# An antibody Fv against an Oceanospirillales YqcC-like protein

## The starting interface

The starting design is an antibody Fv that sits, mainly through its heavy chain, on a YqcC-like domain-containing protein from Oceanospirillales. All structures and changes in binding described here are computed, and none has been checked by experiment.

Target sequence (possibly one domain of the protein): MVYRENIASYEQVELALQSLQQEMHRSGHWSELGISVEALASEQPFCLDAMNFSQWLQFVFIPNMQALIDAKQILPSLTKGQGIEPMASEFYKNTTADQAVITVIRQLDDLLQD

Starting design: VH: QVQLQESGPGLVKPSETLSLTCTVSGFFLMMYSGHWVRQAPGKGLEWLGVIKFGQPPSYNTPFTSRLTISVDTSKNQFSLKLSSVTAADTAVYYCARFDHYQLGHWGQGTLVTVSS VL: EIVLTQSPDFQSVTPKEKVTITCRASQSVSNYLHWYQQKPDQSPKLLIKHATTLESGIPSRFSGSGSGTDFTLTINSLEAEDAATYYCQQTKSKPRTFGQGTKLEIK

Predicted starting complex, target first:
């Protein structure tokens, strides 16, 4: 089968990733600095021992998702409540300026749900 | 509930490739690394290697030329291939999830026998 | 590669006795040292994480101590169901190595 009726199209996910990056820039959560090779090698969930959540989004999540899209690979499947939105809600809980970032992350979780 | 389950052929002929799959549930595999550990009959635990989505795999030194570990997050699976097997590769093979610097969740293990 | 050496390799013990198993690392692993219990035909079960922290659901008679290179697993009042093989593992560096194991039997 050459069917790729992904539940969410690659276009929908790619647009959401672009929105996430834009909102992270707007809210001041996009770093102009790089990240070390050692930090990228973290085996912890969200690389919590080596970077913060915004850095994880920027240096791990977004690039990995884009690589899957570029390679036409099947996107990750999420069980409800097991995505990235819970971490985003905790990390960004203290400012109203960051609610747009959480909203885009919730959209991404929804698009990736099985 | 976190679960891991190994699957694959229980019998492999010498010189062929041993191939196993670990199917996981109850967690988002993209966020965790998966480890392979084996145990020859009557022997101790031997760490084989690790894979995390988005990272190159790492292998225990004796296996670097024969071992390939891969991950498919869309199927909630990670896999092991060990080429050119001999009787010394007969073992129970375990997959496990690494979190907070330990292996807290293990599969039940699957015995693979290398025999003619 | 970090080598872990356990002692003893084997011990036959009477119920209610205190049992001590040691693990020595060839170089410092800080507190990235964990203890597992494995009963026949079962997968390993995590007992102690990060040298001293008891895993949830593990009886309080188990305890761990040490840091750096010298670690100890203690069972303060051995019970029949504690007959098993015990392994230490370090996760400070790759490869993630295990000790050779310590088999405990009940007299």
């Amino acid at each position: 089968m050459v069917y790729r009726e992904n539940i969410a199209s690659y276009e929908q996910v790619e647009l959401a990733l672009q929105s996430l990056q834009q909102e992270m820039h707007r809210s001041g959560h996009w770093s102009e600095l790089g990240i070390s090779v050692e930090a990228l090698a973290s085996e912890q969930p969200f690389c919590l021992d080596a970077m913060n959540f915004s850095q994880w989004l920027q240096f791990v999540f977004i690039p990995n998702m884009q690589a899957l899209i570029d390679a036409k690979q099947i996107l990750p499947s999420l069980t409800k409540g097991q995505g990235i939105e819970p971490m985003a809600s905790e990390f960004y809980k203290n400012t109203t300026a960051d609610q747009a970032v959480i909203t885009v992350i919730r959209q991404l979780d929804d698009l990736l749900q099985d | 509930q976190v679960q891991l389950q190994e699957s694959g052929p229980g019998l492999v002929k010498p010189s062929e490739t041993l191939s196993l799959t670990c199917t996981v549930s109850g967690f988002f595999l993209m966020m965790y690394s998966g480890h392979w550990v084996r145990q020859a009959p009557g022997k101790g635990l031997e760490w084989l290697g690790v894979i995390k989505f988005g990272q190159p795999p790492s292998y225990n030194t004796p296996f670097t030329s024969r071992l390939t570990i891969s991950v498919d997050t869309s199927k909630n699976q990670f896999s092991l291939k060990l080429s050119s097997v001999t009787a010394a590769d007969t073992a129970v093979y375990y997959c496990a999830r690494f979190d907070h610097y330990q292996l807290g969740h293990w599969g039940q293990g699957t015995l693979v026998t290398v025999s003619s | 590669e970090i080598v872990l050496t356990q002692s003893p390799d084997f011990q036959s013990v009477t119920p209610k006795e205190k049992v001590t198993i040691t693990c020595r690392a060839s170089q410092s692993v800080s507190n990235y040292l964990h203890w597992y219990q494995q009963k026949p035909d079962q997968s390993p079960k995590l007992l102690i994480k990060h040298a001293t922290t008891l895993e949830s659901g593990i009886p309080s008679r188990f305890s761990g101590s040490g840091s750096g290179t010298d670690f100890t697993l203690t069972i303060n009042s051995l019970e029949a169901e504690d007959a098993a093989t015990y392994y230490c593992q370090q996760t400070k560096s790759k490869p993630r190595t295990f000790g050779q194991g310590t088999k405990l039997e009940i007299k």

Binder residues carry H: for the heavy chain or L: for the light chain, and target residues have no prefix. Numbering is sequential along each chain and follows no antibody scheme.

The target loop from Ser42 to Asp49 meets all three heavy-chain CDRs, and its Glu43 forms salt bridges with L:Lys94 and L:Arg96. CDR-H1 also lies across a hydrophobic surface that includes Phe46, Trp56, Phe61, Pro76 and Leu78, while H:Phe53 rests against Asn64 and Leu68. Each trial modifies the best design so far, called the parent, and is compared with it.

## The Glu43 loop and its surroundings

Trial 1 changes H:Lys52 to Arg and H:Tyr101 to Gly, and comes out behind in the prediction. In the parent, the lysine hydrogen-bonds to the backbone of Ser42 and Gln44, and the tyrosine to Asp49. The variant cannot be placed reliably, but arginine may fit the backbone site poorly, and glycine has no side chain to offer Asp49.

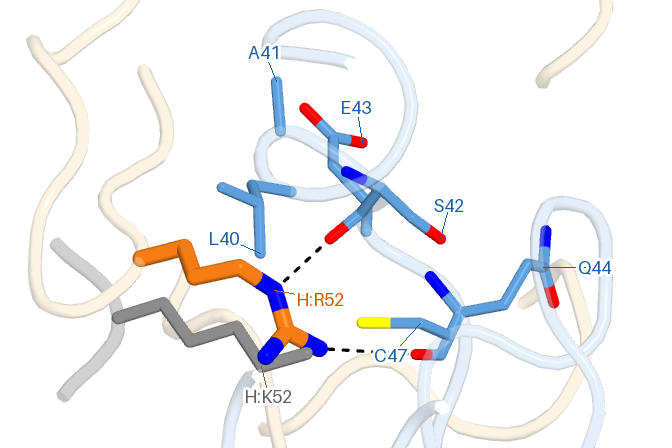
H:Lys52 to Arg beside Ser42, Glu43 and Gln44, with the old side chain gray, the new one orange and target residues blue. Dashes in these pictures mark polar contacts in a single prediction; a bond that most other predictions lack is treated as absent in the text.

Trial 2 combines H:Gly26 to Asp, H:Gly54 to Asp and L:Arg96 to Ser, giving a poorer predicted binder. The parent's H:Gly26 backbone bonds to Gln82, H:Gly54 grazes Asn64, and L:Arg96 pairs with Glu43. The new contacts are uncertain, though adding acids and removing a base plausibly suits this acidic loop badly.

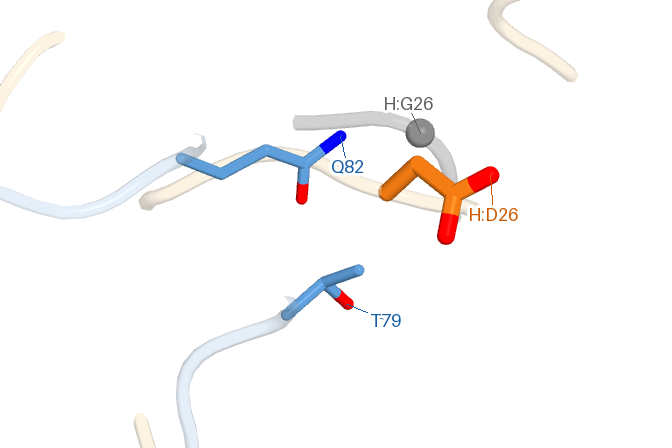
H:Gly26 to Asp near Thr79 and Gln82, with the variant laid onto the parent's pose.

In trial 3, H:Tyr32 to Phe, H:Lys52 to Thr and H:Asp99 to Ile together weaken the modelled interaction. H:Tyr32 and H:Asp99 originally lie against Pro45. No dependable pose emerges, but threonine is probably too short to reproduce the lysine's bonds to the target backbone.

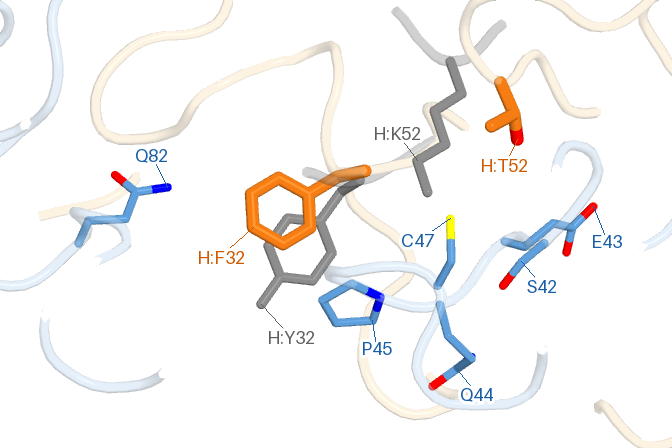
H:Lys52 to Thr and H:Tyr32 to Phe, shown with Ser42, Glu43, Gln44 and Pro45.

Trial 4 changes only L:Arg96 to His, and the variant is predicted to bind more weakly. Its geometry is unresolved. Histidine is shorter than arginine and mostly neutral, so loss of the salt bridge from this CDR-L3 position to Glu43 is the likely cause.

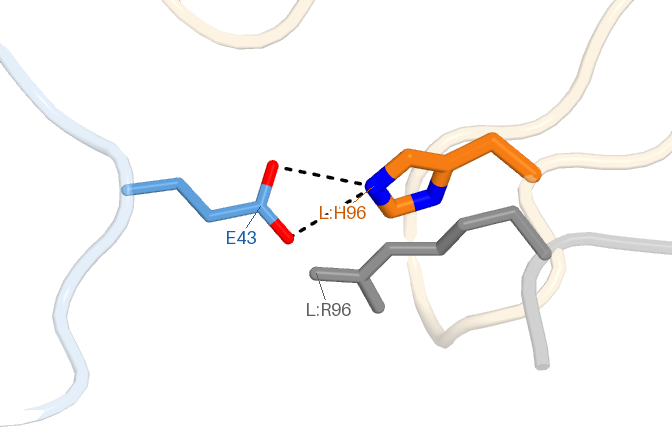
L:Arg96 to His opposite Glu43.

With H:Phe27 to Leu, H:Phe28 to Met and H:Lys52 to His in trial 5, the modelled interface deteriorates. In the parent, H:Phe27 only brushes Gln82, whereas H:Phe28 covers Pro76 and Leu78. Without a trustworthy pose, altered packing here cannot be separated from the possible loss of the H:Lys52 hydrogen bonds.

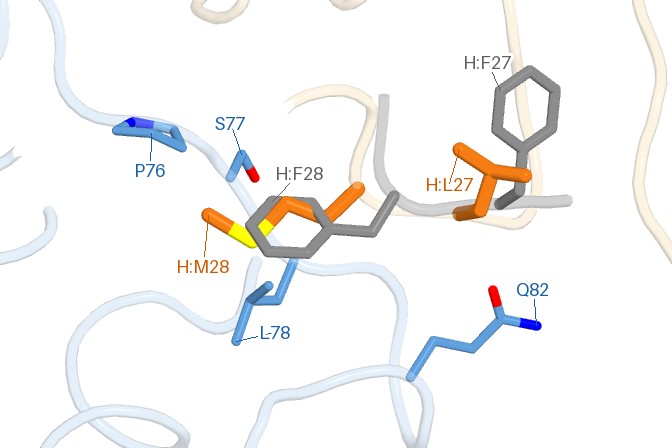
H:Phe28 to Met and H:Phe27 to Leu near Pro76, Leu78 and Gln82.

Trial 6 pairs H:Gly54 to Leu with H:Tyr101 to Leu and falls behind in the prediction, so the starting design remains the parent. The variant's placement is uncertain. H:Leu54 might crowd Asn64, and H:Leu101 lacks the hydroxyl with which tyrosine can bond to Asp49.

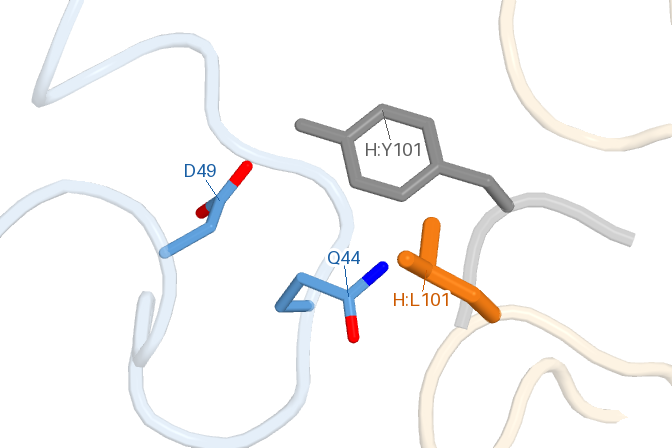
H:Tyr101 to Leu beside Gln44 and Asp49.

Trial 7 introduces H:Ser33 to Pro and H:Phe98 to Leu, and the modelled interface improves. Both old side chains contact Glu43, the serine through a hydrogen bond. In a shifted pose, proline lies along Glu43 to Pro45, and leucine meets Gln44 and Pro45. Hydrogen bonds from H:His35 to Glu43 and from H:Lys52 to Gln44 disappear, while H:Gln1 and H:Gly26 gain backbone bonds to Thr79. The benefit may come from this overall reseating, and both substitutions are carried forward.

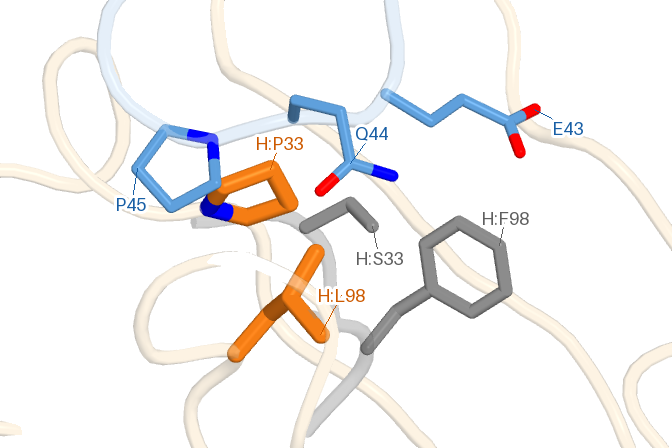
H:Ser33 to Pro and H:Phe98 to Leu with Glu43, Gln44 and Pro45.

## CDR-H1, CDR-H2 and the hydrophobic surface

Trial 8 changes H:Met30 to Leu and H:Met31 to Phe, yielding a better predicted binder. Leucine keeps the contacts with Phe61, Asn64 and Met65. Phenylalanine retains the backbone bond to Phe46 and the packing against Phe46, Trp56, Gly83 and Ile84, and also reaches Phe61. A rigid ring may fill this aromatic pocket better than flexible methionine, although neither substitution is tested alone. Both join the parent, despite the loss of the H:Gln1 bond to Thr79.

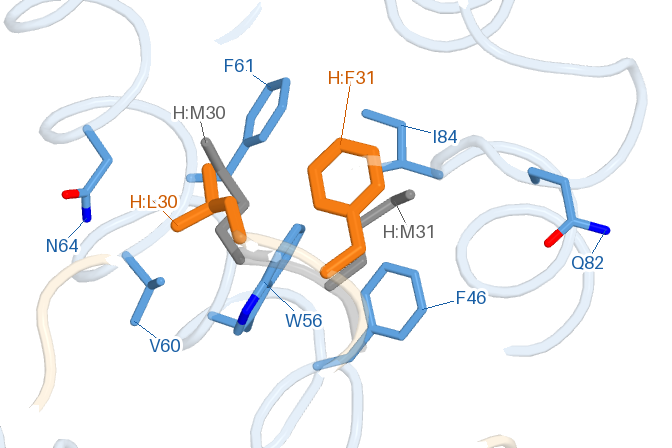
H:Met31 to Phe and H:Met30 to Leu among Phe46, Trp56, Phe61, Asn64 and Ile84.

Trial 9 makes H:Tyr32 to Met, H:Gln55 to Asn and L:Arg96 to Pro, and comes out far behind in the prediction. The parent's tyrosine leans on Pro45 and Phe46, its glutamine bonds to the Leu40 backbone, and its arginine pairs with Glu43. No reliable arrangement is found for the variant. Proline cannot keep the salt bridge and may distort CDR-L3, while asparagine may fall short of Leu40.

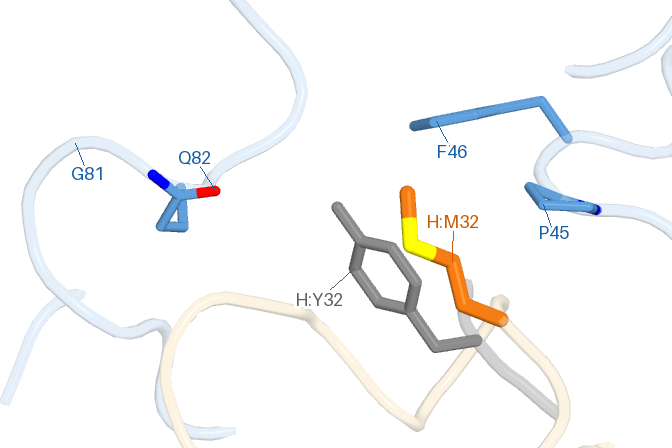
H:Tyr32 to Met near Pro45, Phe46, Gly81 and Gln82.

In trial 10, H:Pro33 to Ala and H:His100 to Asn make the modelled interaction weaker. Proline's packing against Gln44 and Pro45 and histidine's against Leu48 give way to marginal contacts with Glu43 and Gln44, respectively. H:Lys52 regains its bond to Gln44, but this apparently does not offset the lost packing and the broken bond from H:Gly26 to Thr79.

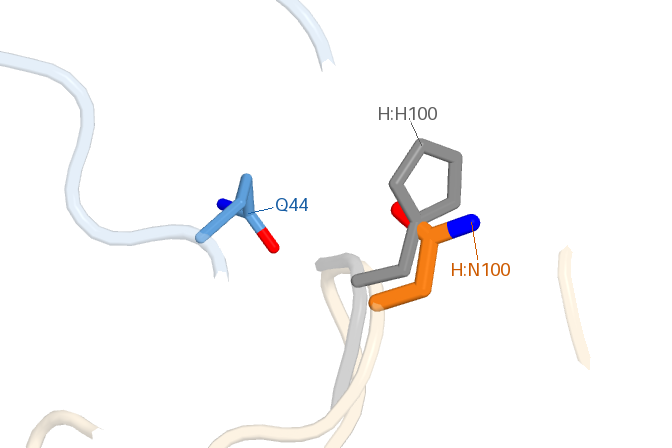
H:His100 to Asn beside Gln44, with the parent laid onto the variant's pose.

Trial 11, H:Phe53 to Asn alone, produces a poorer predicted binder. The ring spans Asn64 and Leu68 on a target helix, whereas asparagine scarcely reaches Asn64. H:Leu30 also loses Met65. This patch appears to need a large nonpolar side chain, and the phenylalanine stays.

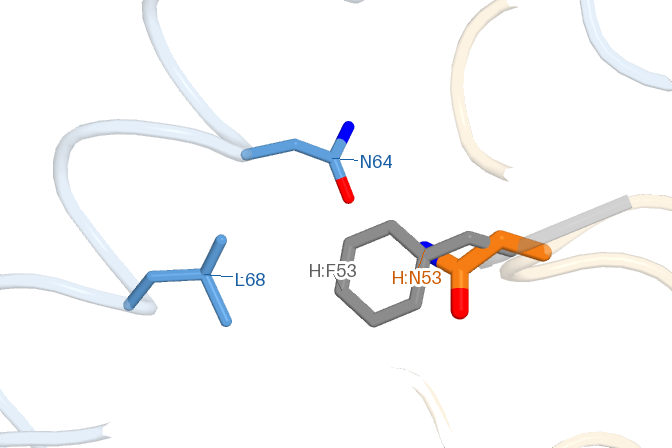
H:Phe53 to Asn facing Asn64 and Leu68.

Trial 12 combines H:Phe28 to Ser, H:Pro33 to Ala and H:His100 to Asn, and is predicted to bind more tightly. Serine gives up the ring's contacts with Met65, Leu68 and Pro76 and only skims Leu78 and Gln82. The other two new residues again make little contact. The pose shifts, however, bringing H:Leu30 onto Pro76, H:Phe31 onto Leu78 and H:Lys52 onto Glu43.

Because this variant differs from that of trial 10 only at H:28, serine makes the difference in this background. Removing the ring may let its neighbours settle more favorably. All three substitutions are kept.

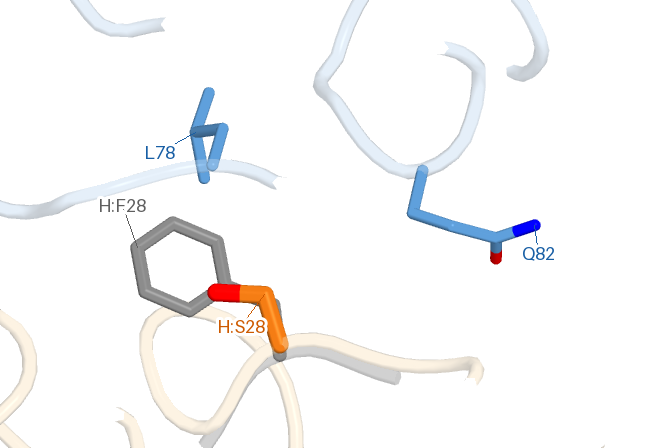
H:Phe28 to Ser near Leu78 and Gln82, with the parent laid onto the variant's pose.

## CDR-H3 and the stretch from Glu43 to Asp49

Trial 13 returns H:Leu98 to Phe and comes out ahead in the prediction. Either residue contacts Glu43, but with phenylalanine H:Asp99 meets Pro45, and backbone hydrogen bonds form from H:Asn100 to Gln44 and from H:Phe27 to Gln82. The ring may brace CDR-H3 in the current pose, and it is retained. Leucine's part in trial 7 thus does not make it the better residue in every background.

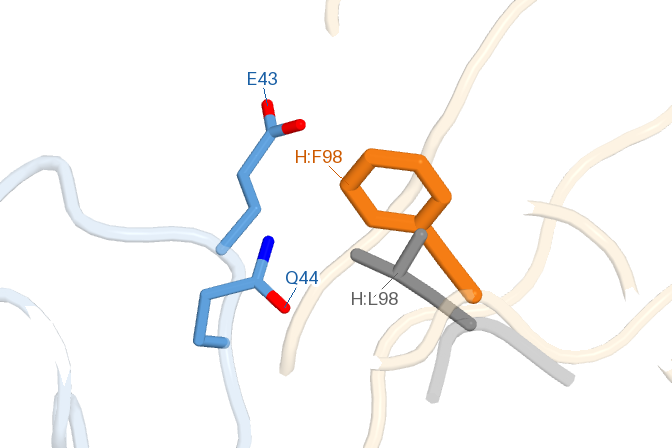
H:Leu98 to Phe beside Glu43 and Gln44.

Trial 14 changes H:Asn100 to Tyr, and the modelled interface deteriorates sharply. Tyrosine reaches Pro45 and Leu48, but the backbone bond to Gln44 is lost, as is the H:Asp99 contact with Pro45. The bulky ring probably displaces the loop at a cost that its own packing cannot repay.

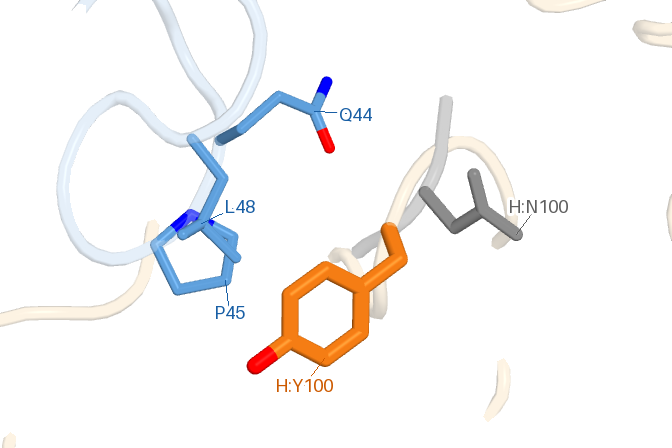
H:Asn100 to Tyr with Gln44, Pro45 and Leu48.

Trial 15 makes H:Phe27 to Asn and H:Tyr101 to Leu, and the variant is predicted to bind far more weakly. H:27 loses its backbone bond to Gln82. Leucine still touches Gln44 but lacks the tyrosine's hydrogen bond to Asp49 and its backbone bond to Gln44. Losses at either site could contribute, and neither substitution is kept.

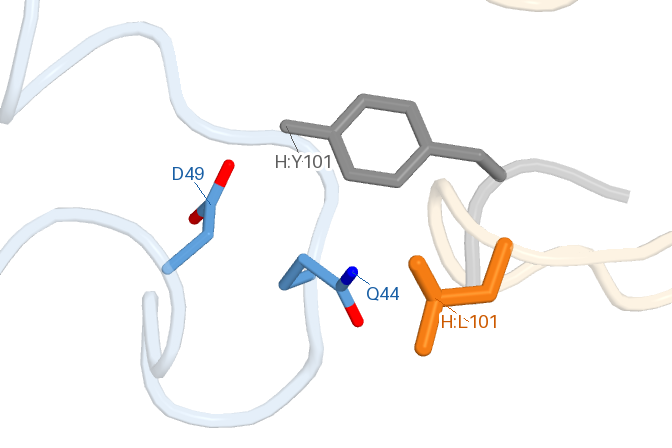
H:Tyr101 to Leu shown with Gln44 and Asp49.

## The whole interface

The best design is that of trial 13, a far better predicted binder than the start, with a confidently modelled interface. Its net substitutions are H:Phe28 to Ser, H:Met30 to Leu, H:Met31 to Phe, H:Ser33 to Ala and H:His100 to Asn.

Final design: VH: QVQLQESGPGLVKPSETLSLTCTVSGFSLLFYAGHWVRQAPGKGLEWLGVIKFGQPPSYNTPFTSRLTISVDTSKNQFSLKLSSVTAADTAVYYCARFDNYQLGHWGQGTLVTVSS VL: EIVLTQSPDFQSVTPKEKVTITCRASQSVSNYLHWYQQKPDQSPKLLIKHATTLESGIPSRFSGSGSGTDFTLTINSLEAEDAATYYCQQTKSKPRTFGQGTKLEIK

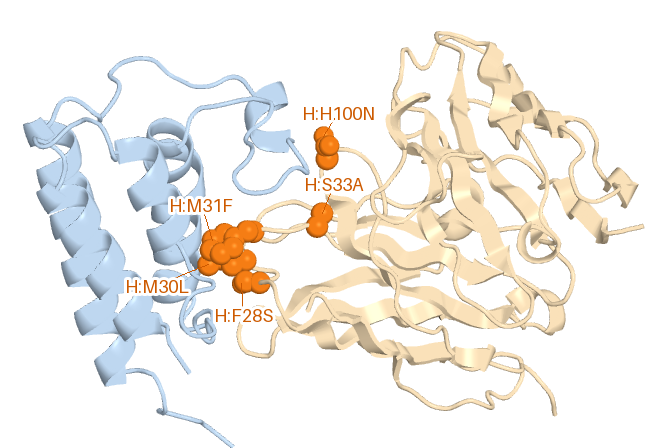
The final complex, with the target pale blue, the binder pale orange and side chains that differ from the start as orange spheres.

Along the target's Leu40 to Asp49 segment, the predictions favor well-placed charges and hydrogen bonds. L:Lys94 and L:Arg96 supply positive charge to Glu43, the long polar side chains of H:Lys52 and H:Gln55 reach the target backbone, and H:Tyr101 bonds to Asp49. An aromatic H:Phe98 and a compact H:Asn100 appear to hold CDR-H3 against Gln44 and Pro45. On the hydrophobic surface, the predictions favor an aliphatic H:Leu30 by Pro76 and Leu78, an aromatic H:Phe31 by Phe46 and Trp56, and H:Phe53 against Asn64 and Leu68. They prefer a small serine at H:28, at least alongside H:Ala33 and H:Asn100.

Single substitutions argue against histidine at L:96, a small polar residue at H:53 and, most strongly, a bulky tyrosine at H:100. Every variant that replaces H:Lys52 or H:Tyr101 also falls behind in the prediction, so both are worth keeping, although neither is tested on its own.